Minibinder variants against bacterial protocatechuate 3,4-dioxygenase

Target, protocatechuate 3,4-dioxygenase: MRRLQFPLLLLLAALAWAQPDDQAASRPSWQAVLAPPDEPGEPLRVSGTVFSEDGKTPVAGATVYVYHTDRHGNYSRDQRNSNQDPRLQGTMSTDSNGRYEYRTIKPGPYPGSRVPAHIHYVVTAPGHQRRVFEIVFAGDPFVTPNIEAQARRPGSIYSLQHLQKDAHNLWTCVQDVTLQKE

Starting binder: MSKENQLIWFLIDFGNLSRDKIPKEASDFYQYGQKLNQLRKSGDEKKRRKILEGAVKFSGNILNSPKYEDFSDMEKARLQNIAEISKKLLKQ

Backbone model:
Amino acid sequence: MRRLQFPLLLLLAALAWAQPDDQAASRPSWQAVLAPPDEPGEPLRVSGTVFSEDGKTPVAGATVYVYHTDRHGNYSRDQRNSNQDPRLQGTMSTDSNGRYEYRTIKPGPYPGSRVPAHIHYVVTAPGHQRRVFEIVFAGDPFVTPNIEAQARRPGSIYSLQHLQKDAHNLWTCVQDVTLQKE
Amino acid sequence: MSKENQLIWFLIDFGNLSRDKIPKEASDFYQYGQKLNQLRKSGDEKKRRKILEGAVKFSGNILNSPKYEDFSDMEKARLQNIAEISKKLLKQ
């Protein structure tokens, strides 16, 4: 099996000099769709701004990674195909104003647990500490007074969201994120 | 979602969320979740059981520690599920 190695080497050299498409394809948008239009559940849009530690300066180019369960509280459809888990996820890069946005469905709580429905966040940016937290939703029976109190503290691992219907009957909320500098 | 899948995600999520409070133990939980997820593909039962035994031991240590009362209800629920599911899987 003798491949045309010289043409392959020439292609690699050409790609190294002309790679505008690679860089464009490798950068995530500030918007993501986590759940396809036919995903069962209540449609949800979440938006927000990533701020530096002053709570006012937007952070452009921050990476916002989110994931959650389907409406039944599951991360996968098929246990054997866990390589794509969690199947409802997205990665966004904040825009020049530090903004991000995603569309999905309201997650379901884990079956047979005392853990409320939630969306996980992992947020990173150059010169800032990694922030990991989750949002939970008002009215969930497993959102206790202790969780509500913790969510009011700055830098908490919980954020409590009161969902609102917009003019198009879509559930919405705003989740700002404040990062600490390294 | 299978009980093992639930355990994997409880381990990963608790490890991520508890990182500031208990950084060494949180790293152990996170790594156990990652290793269990990888082992679903290989089927190495001996390594799988050792990780489940570790999950039982580490969760038990925290559950019986004074620090347990410093966790939120959500963190406590995850830790209790880790212990319960790990023990159940070992009995199979």
């Amino acid at each position: 099996m003798r491949r045309l190695q010289f043409p392959l080497l020439l292609l690699l050299a050409a790609l190294a000099w002309a790679q505008p498409d690679d860089q464009a394809a490798s950068r995530p948008s500030w918007q993501a769709v986590l759940a396809p239009p036919d995903e069962p559940g209540e449609p949800l849009r979440v938006s927000g701004t990533v701020f530096s530690e002053d709570g006012k300066t937007p952070v452009a180019g921050a990476t916002v990674y989110v994931y959650h369960t389907d409406r039944h509280g599951n991360y996968s459809r098929d246990q054997r195909n866990s390589n794509q888990d969690p199947r409802l996820q997205g990665t966004m890069s904040t825009d020049s104003n530090g903004r991000y946005e995603y569309r999905t469905i309201k997650p379901g709580p884990y079956p047979g647990s005392r853990v409320p429905a939630h969306i996980h966040y992992v947020v990173t940016a150059p010169g800032h500490q990694r922030r990991v937290f989750e949002i939970v939703f008002a009215g969930d029976p497993f959102v206790t007074p202790n969780i509500e109190a913790q969510a009011r503290r700055p830098g908490s691992i919980y954020s409590l969201q009161h969902l609102q219907k917009d003019a198009h009957n879509l559930w919405t909320c705003v989740q700002d994120v404040t990062l600490q500098k390294e | 979602m299978s009980k093992e899948n639930q355990l994997i995600w409880f381990l990963i999520d608790f490890g991520n969320l508890s990182r500031d409070k208990i950084p060494k133990e949180a790293s152990d939980f996170y790594q156990y979740g990652q290793k269990l997820n990888q082992l679903r593909k290989s089927g190495d039962e001996k390594k799988r059981r050792k990780i489940l035994e570790g999950a039982v031991k580490f969760s038990g240590n925290i559950l019986n520690s004074p620090k347990y009362e410093d966790f939120s209800d959500m963190e406590k629920a995850r830790l209790q599920n880790i212990a319960e599911i790990s023990k159940k899987l070992l009995k199979q």

All structures and binding effects described here were computed, and none were measured.

Variant 1. It would seem that E75L left predicted affinity for the target much lower. In helix 5 of the starting binder, Glu75 lay against target Ile157 and hydrogen-bonded through its backbone to target Tyr158. With leucine, no reliable complex was modelled. Leucine could in principle make both contacts, so they did not explain the loss.

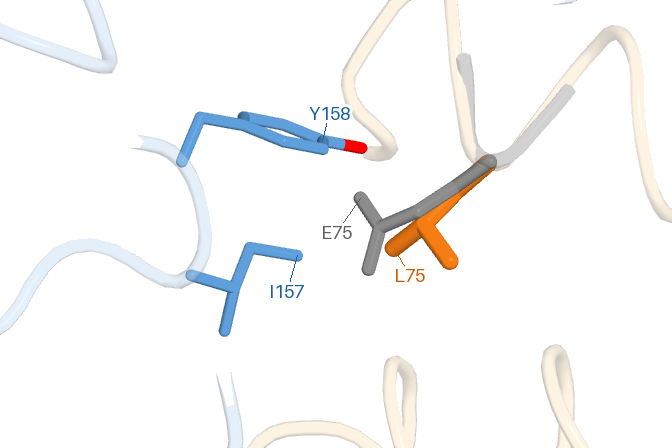
E75L overlaid on the baseline pose near target Ile157 and Tyr158, with the old side chain gray, the new one orange and target residues blue. The close-ups each come from a single predicted structure, whose polar contacts are dashed; only those that persist from model to model count as bonds in the text.

Variant 2. Per the model, binding after M1A moved neither up nor down to any real degree. The binder's N-terminal Met1 had touched target Asn74 and made a backbone hydrogen bond to it, whereas alanine only grazed target Gln79. The pose shifted, and binder Lys41 lost its hydrogen bond to target Asn83. These contacts were apparently dispensable, and the baseline kept Met1.

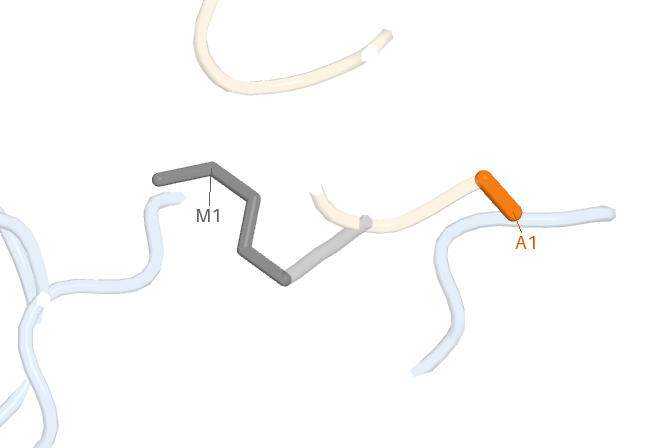
M1A with the old binder overlaid on the new pose and no target residue close enough to draw.

Variant 3. What D13H/R40N produced was much weaker predicted binding. Binder Asp13, in helix 1, had hydrogen-bonded to target Tyr67, Tyr110 and His120, while Arg40 in helix 2 hardly reached the target. The variant had no dependable pose. Replacing a small carboxylate among those polar rings was the likelier cause, though neither swap was tested alone.

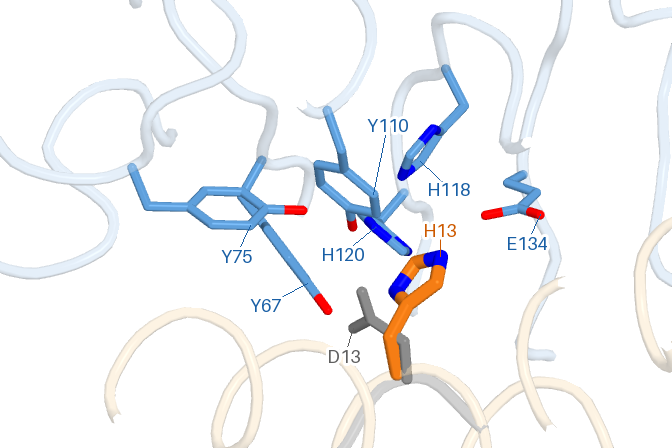
D13H overlaid on the baseline pose among target Tyr67, Tyr110 and His120.

Variant 4. What N16D/M74R did, basically, was reduce modelled binding sharply. Binder Asn16 had only brushed target Val132, but Met74 in helix 5 nestled among target Val115, Pro116, Glu134, Val136, Ile147 and Tyr158. No credible complex emerged. That mostly nonpolar pocket probably suited methionine better than a charged arginine, although Asp16 may have contributed.

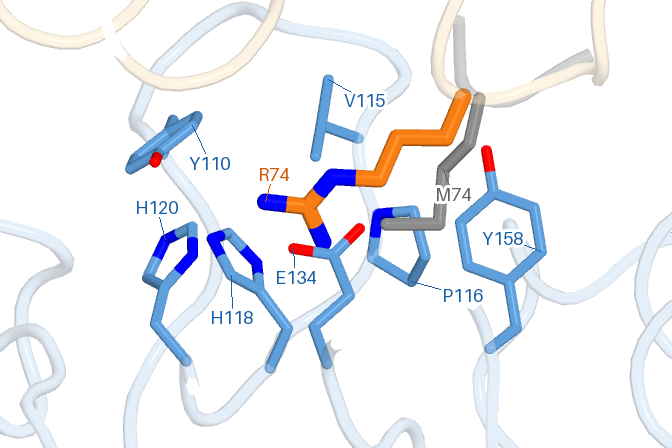
M74R overlaid on the baseline pose near target Val115, Pro116, Glu134 and Tyr158.

Variant 5. D13K/M74R/R78E appeared to impair predicted binding severely. Besides changing binder Asp13 and Met74, it replaced Arg78, which had rested on target Val115, hydrogen-bonded to His118 and formed a salt bridge with Glu134. The model could not place this binder with confidence. Glutamate would plausibly repel target Glu134, but any of the swaps could have been responsible.

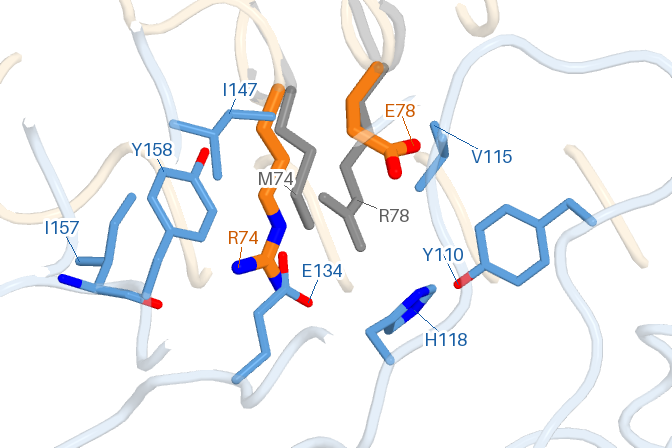
M74R/R78E overlaid on the baseline pose near target Val115, His118, Glu134 and Ile147.

Variant 6. Seemingly, the L17R/N81L variant's predicted affinity was far below the baseline's. Binder Leu17, in helix 1, had covered target Phe133, Glu134 and Ile157, while binder Asn81 in helix 5 just skimmed target Ser113. No trustworthy pose resulted. A charge on that largely hydrophobic patch was the more obvious suspect, though the swaps were not separated.

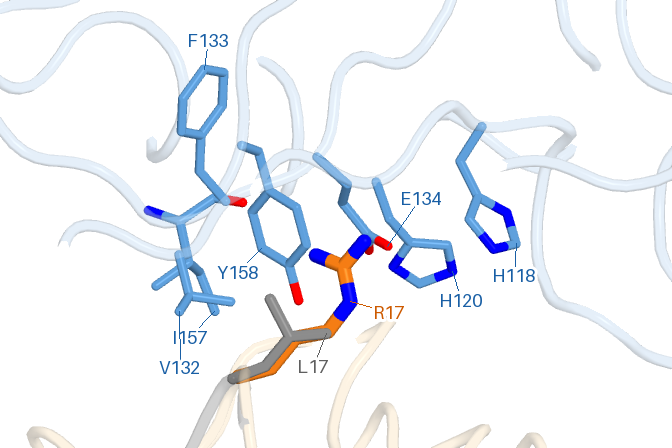
L17R overlaid on the baseline pose near target Phe133, Glu134 and Ile157.

Variant 7. It would seem that F10M left predicted affinity much higher. In binder helix 1, Phe10 had pressed against target Tyr110, Ser113 and Val115. Methionine touched only Tyr110, and binder Gln80 lost its hydrogen bond to target Arg114. The contacts alone did not explain the gain, but a side chain slimmer than the aromatic ring may have fitted this target loop more easily. This variant became the baseline.

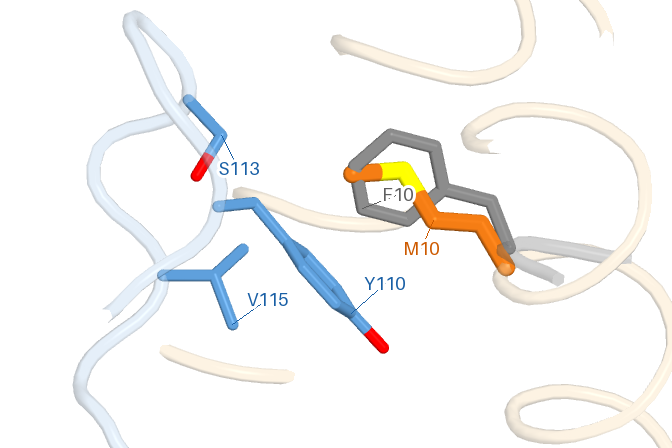
F10M beside target Tyr110, Ser113 and Val115.

Variant 8. Per the model, binding after W9F/D13E moved steeply downward. Binder Trp9 had lain against target Tyr67, Tyr75, Asp85 and Pro86, and phenylalanine kept all but Tyr75. Glutamate at position 13 lost aspartate's hydrogen bonds and only grazed target Tyr75 and Tyr110. Since its charge was unchanged, side-chain length may have mattered there, though the smaller ring at position 9 could also have been costly.

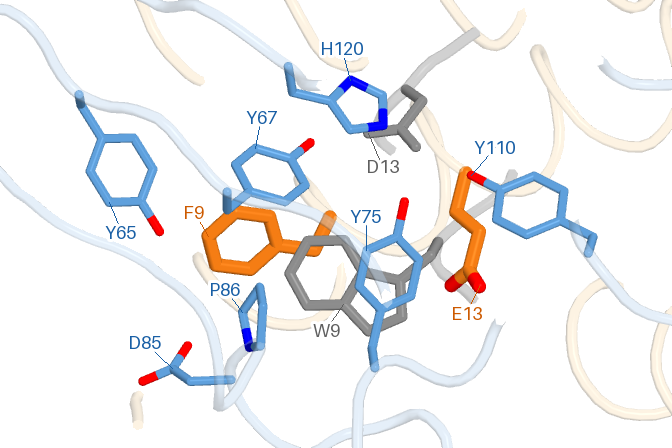
W9F/D13E among target Tyr67, Tyr75, Asp85, Tyr110 and His120.

Variant 9. What W9N/R78Y produced was tighter predicted binding. Binder Asn9 gave up most of tryptophan's partners but stayed on target Tyr75, reached Ser82 and Asn83, and hydrogen-bonded to the backbone of target Asn81 and Asn83. Binder Tyr78 stayed on target Val115 and replaced the Glu134 salt bridge with a hydrogen bond, dropping the bond to His118. Elsewhere, binder Asn5 gained hydrogen bonds to the backbone of target Gln79 and Arg80, while Asp13 lost those to Tyr67 and His120. A small amide may have suited the target loop's exposed backbone, but the credit could not be divided. Both swaps entered the baseline.

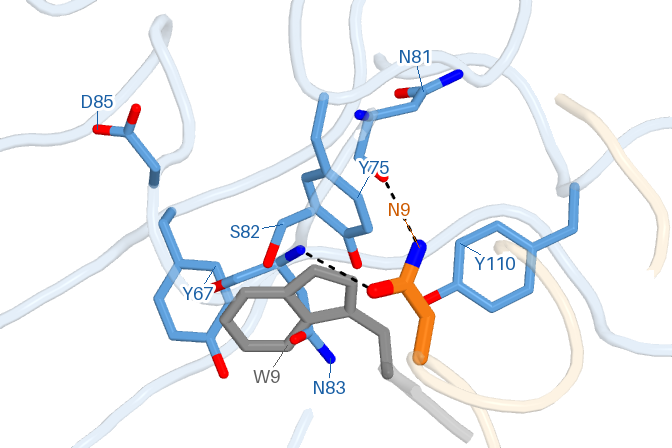
W9N beside target Tyr75, Asn81, Ser82 and Asn83.

Variant 10. What N5D/M10L/Y68A did, basically, was boost modelled binding. Binder Asp5 hydrogen-bonded to the backbone of target Asn81, where asparagine had bonded to Gln79 and Arg80. Leu10, another non-aromatic hydrophobe, kept the contact with target Tyr110, and binder Gln6 and Asn9 now leaned on that ring too. Binder Met74 also reached target Ile157. Position 68, in helix 4, made no lasting target contact before or after. Closer seating of helix 1 may have helped, though no swap was isolated. All three were carried forward.

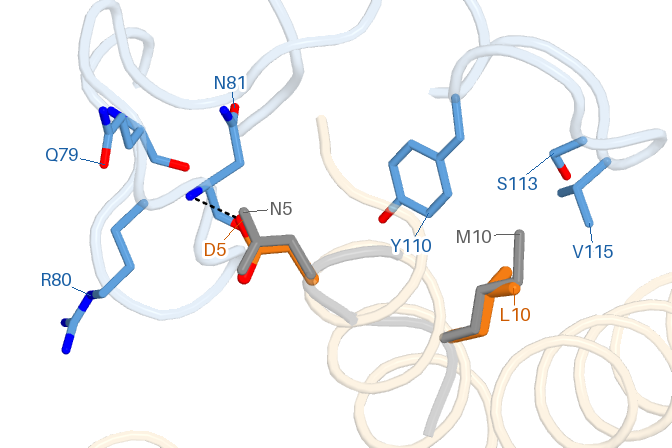
N5D/M10L near target Gln79, Arg80, Asn81 and Tyr110.

Variant 11. D73M/N81Y appeared to impair predicted binding greatly. Binder Asp73, in helix 5, had hydrogen-bonded to target Thr144 and sat against Asn146 and Ile147, with a backbone bond to Asn146. Binder Asn81 had bonded to the backbone of target Arg114. The variant's placement was uncertain. Losing these short polar side chains, or adding bulk, could have been responsible.

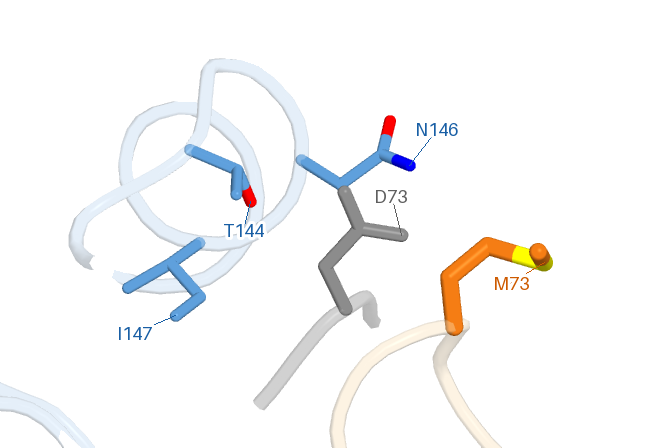
D73M near target Thr144, Asn146 and Ile147.

Variant 12. Seemingly, the E75R variant's predicted affinity was much lower than the baseline's. Binder Arg75 scarcely met target Ile157, on which glutamate had rested. Binder Gln6, Leu17 and Ser72 also lost contact with target Tyr110, Val132 and Gln150, respectively, though Asp13 gained packing against Tyr110. As neutral leucine had also fared badly, glutamate's own charge or shape probably mattered, although no salt bridge to the target accounted for this.

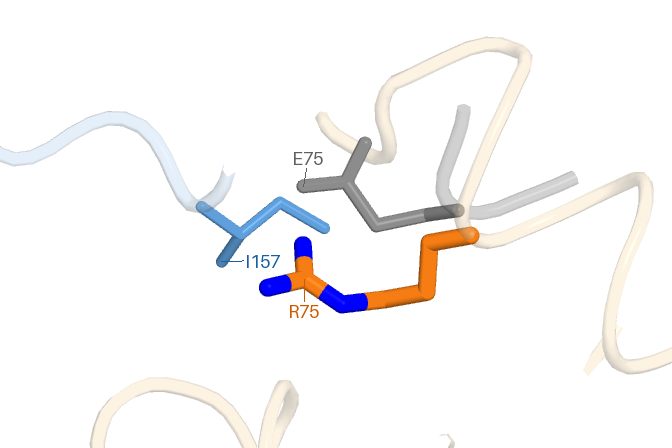
E75R beside target Ile157.

Variant 13. It would seem that Q6W/Y30H/E75M left predicted affinity far lower. Binder Gln6 had touched target Tyr110 and hydrogen-bonded to the backbone of Pro111, Tyr30 had brushed target Gln84, and Glu75 had lain on target Ile157. No convincing complex formed in the model. Tryptophan may have crowded the target loop, but earlier results suggested that losing Glu75 could have been enough.

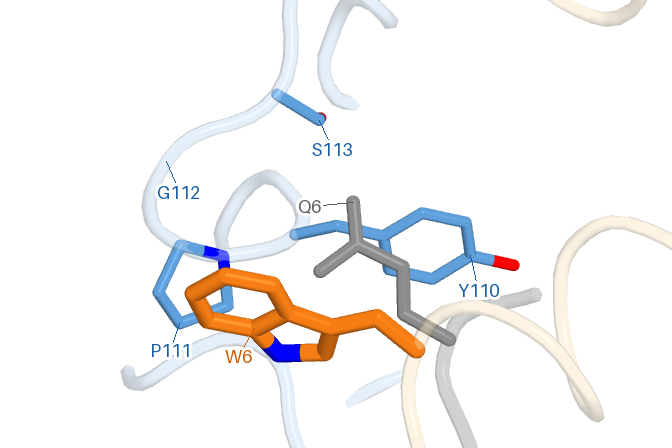
Q6W near target Tyr110, Pro111, Gly112 and Ser113.

Variant 14. Per the model, binding after D5E/Q6K/N9E moved far downward. These three binder residues in helix 1 had hydrogen-bonded to the target's backbone at Asn81, Pro111 and Asn83. The variant had no well-defined pose. Such bonds depend on precise reach, and on a donor where the partner is a carbonyl, so longer, charged replacements plausibly disrupted them.

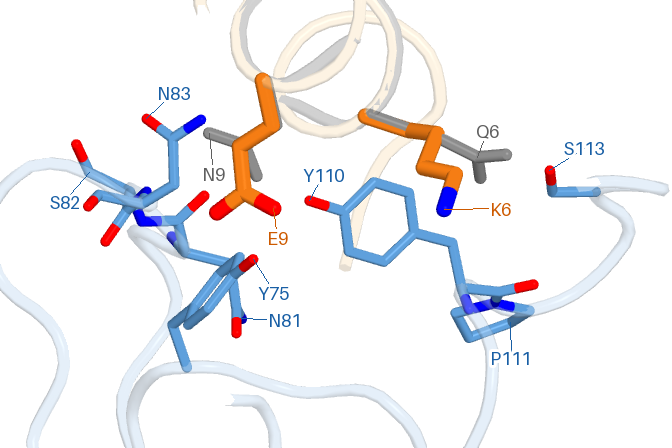
Q6K/N9E overlaid on the baseline pose near target Asn81, Asn83, Tyr110 and Pro111.

Variant 15. What A77I/N81I produced was essentially unaltered predicted binding. Both isoleucines in binder helix 5 lay against target Arg114, which Ala77 had only skimmed and whose backbone binder Asn81 had hydrogen-bonded. Binder Asp73 switched its side-chain bond from target Thr144 to Asn146, and Tyr30 gained one to target Gln84. New contacts may have offset lost ones, and the baseline stayed as it was.

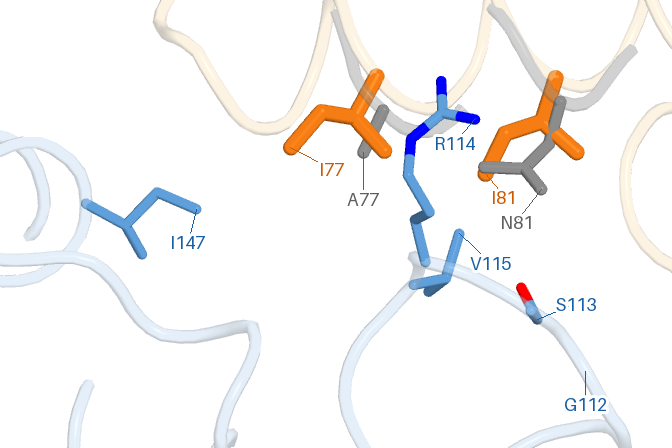
A77I/N81I beside target Ser113, Arg114 and Val115.

Variant 16. What Q34W/Y78F did, basically, was cut modelled binding heavily. Binder Gln34, in helix 2, had hydrogen-bonded to target Gln84, and Tyr78 to target Glu134. The model found no secure pose. Phenylalanine retained the ring but lacked the hydroxyl, hinting that Glu134 needed a donor, although the change at position 34 was an alternative explanation.

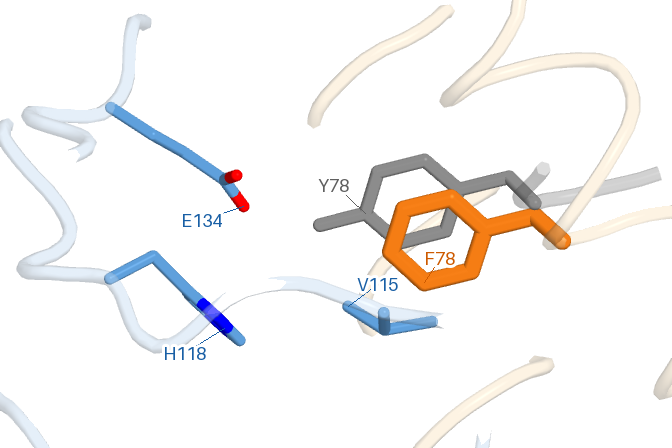
Y78F near target Val115, His118 and Glu134.

Variant 17. Y30K/E75K/Y78G appeared to impair predicted binding substantially. Binder Lys30 lost tyrosine's faint contact with target Gln84, Lys75 only grazed target Ile157, and Gly78 left target Val115 and Glu134 without that partner. The binder's Met1 contacts also rearranged. Glycine could additionally have loosened helix 5, but the effects were not separable.

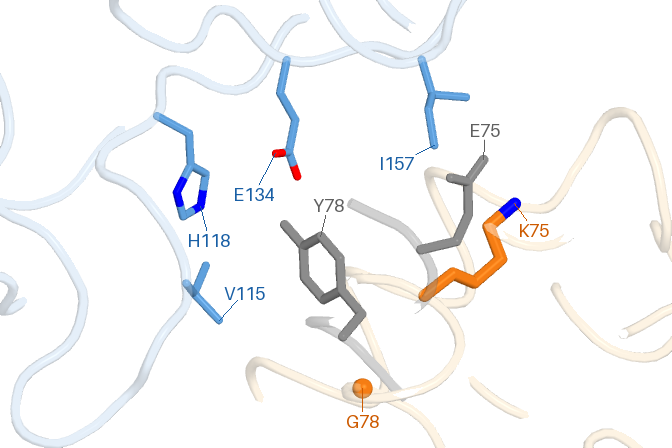
E75K/Y78G near target Val115, His118, Glu134 and Ile157.

The best design was variant 10, which carried N5D/W9N/F10L/Y68A/R78Y relative to the start. It was predicted to bind far better than the starting binder, with a confidently modelled interface.

Final binder: MSKEDQLINLLIDFGNLSRDKIPKEASDFYQYGQKLNQLRKSGDEKKRRKILEGAVKFSGNILNSPKAEDFSDMEKAYLQNIAEISKKLLKQ

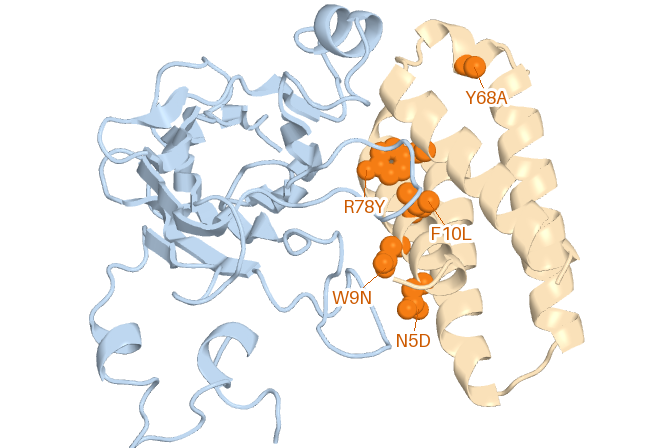
The final complex, with the target pale blue, the binder pale orange and side chains that differ from the start shown as orange spheres.

The predictions favored an interface carried by binder helices 1 and 5. In helix 1, that meant short polar residues, Asp5 and Asn9, against the target loop at Asn81 to Asn83, and Gln6 reaching the backbone of target Pro111. Methionine or leucine was preferred to phenylalanine at position 10, beside target Tyr110, with Asp13 bonding to the same tyrosine and Leu17 covering target Val132, Phe133 and Ile157. In helix 5, they favored Asp73 at target Thr144, nonpolar Met74 among target Pro116, Val136, Ile147 and Tyr158, Glu75 at target Ile157, and a hydrogen-bond donor such as Tyr78 facing target Glu134. Binder positions 1, 77 and 81 tolerated the alanine or isoleucine swaps tried.

The predictions most clearly disfavored replacing binder Glu75. They also counted against arginine at positions 17 and 74, longer or bulkier residues at 13 and 73, and loss of the donor at 78, though those lessons came only from combined swaps.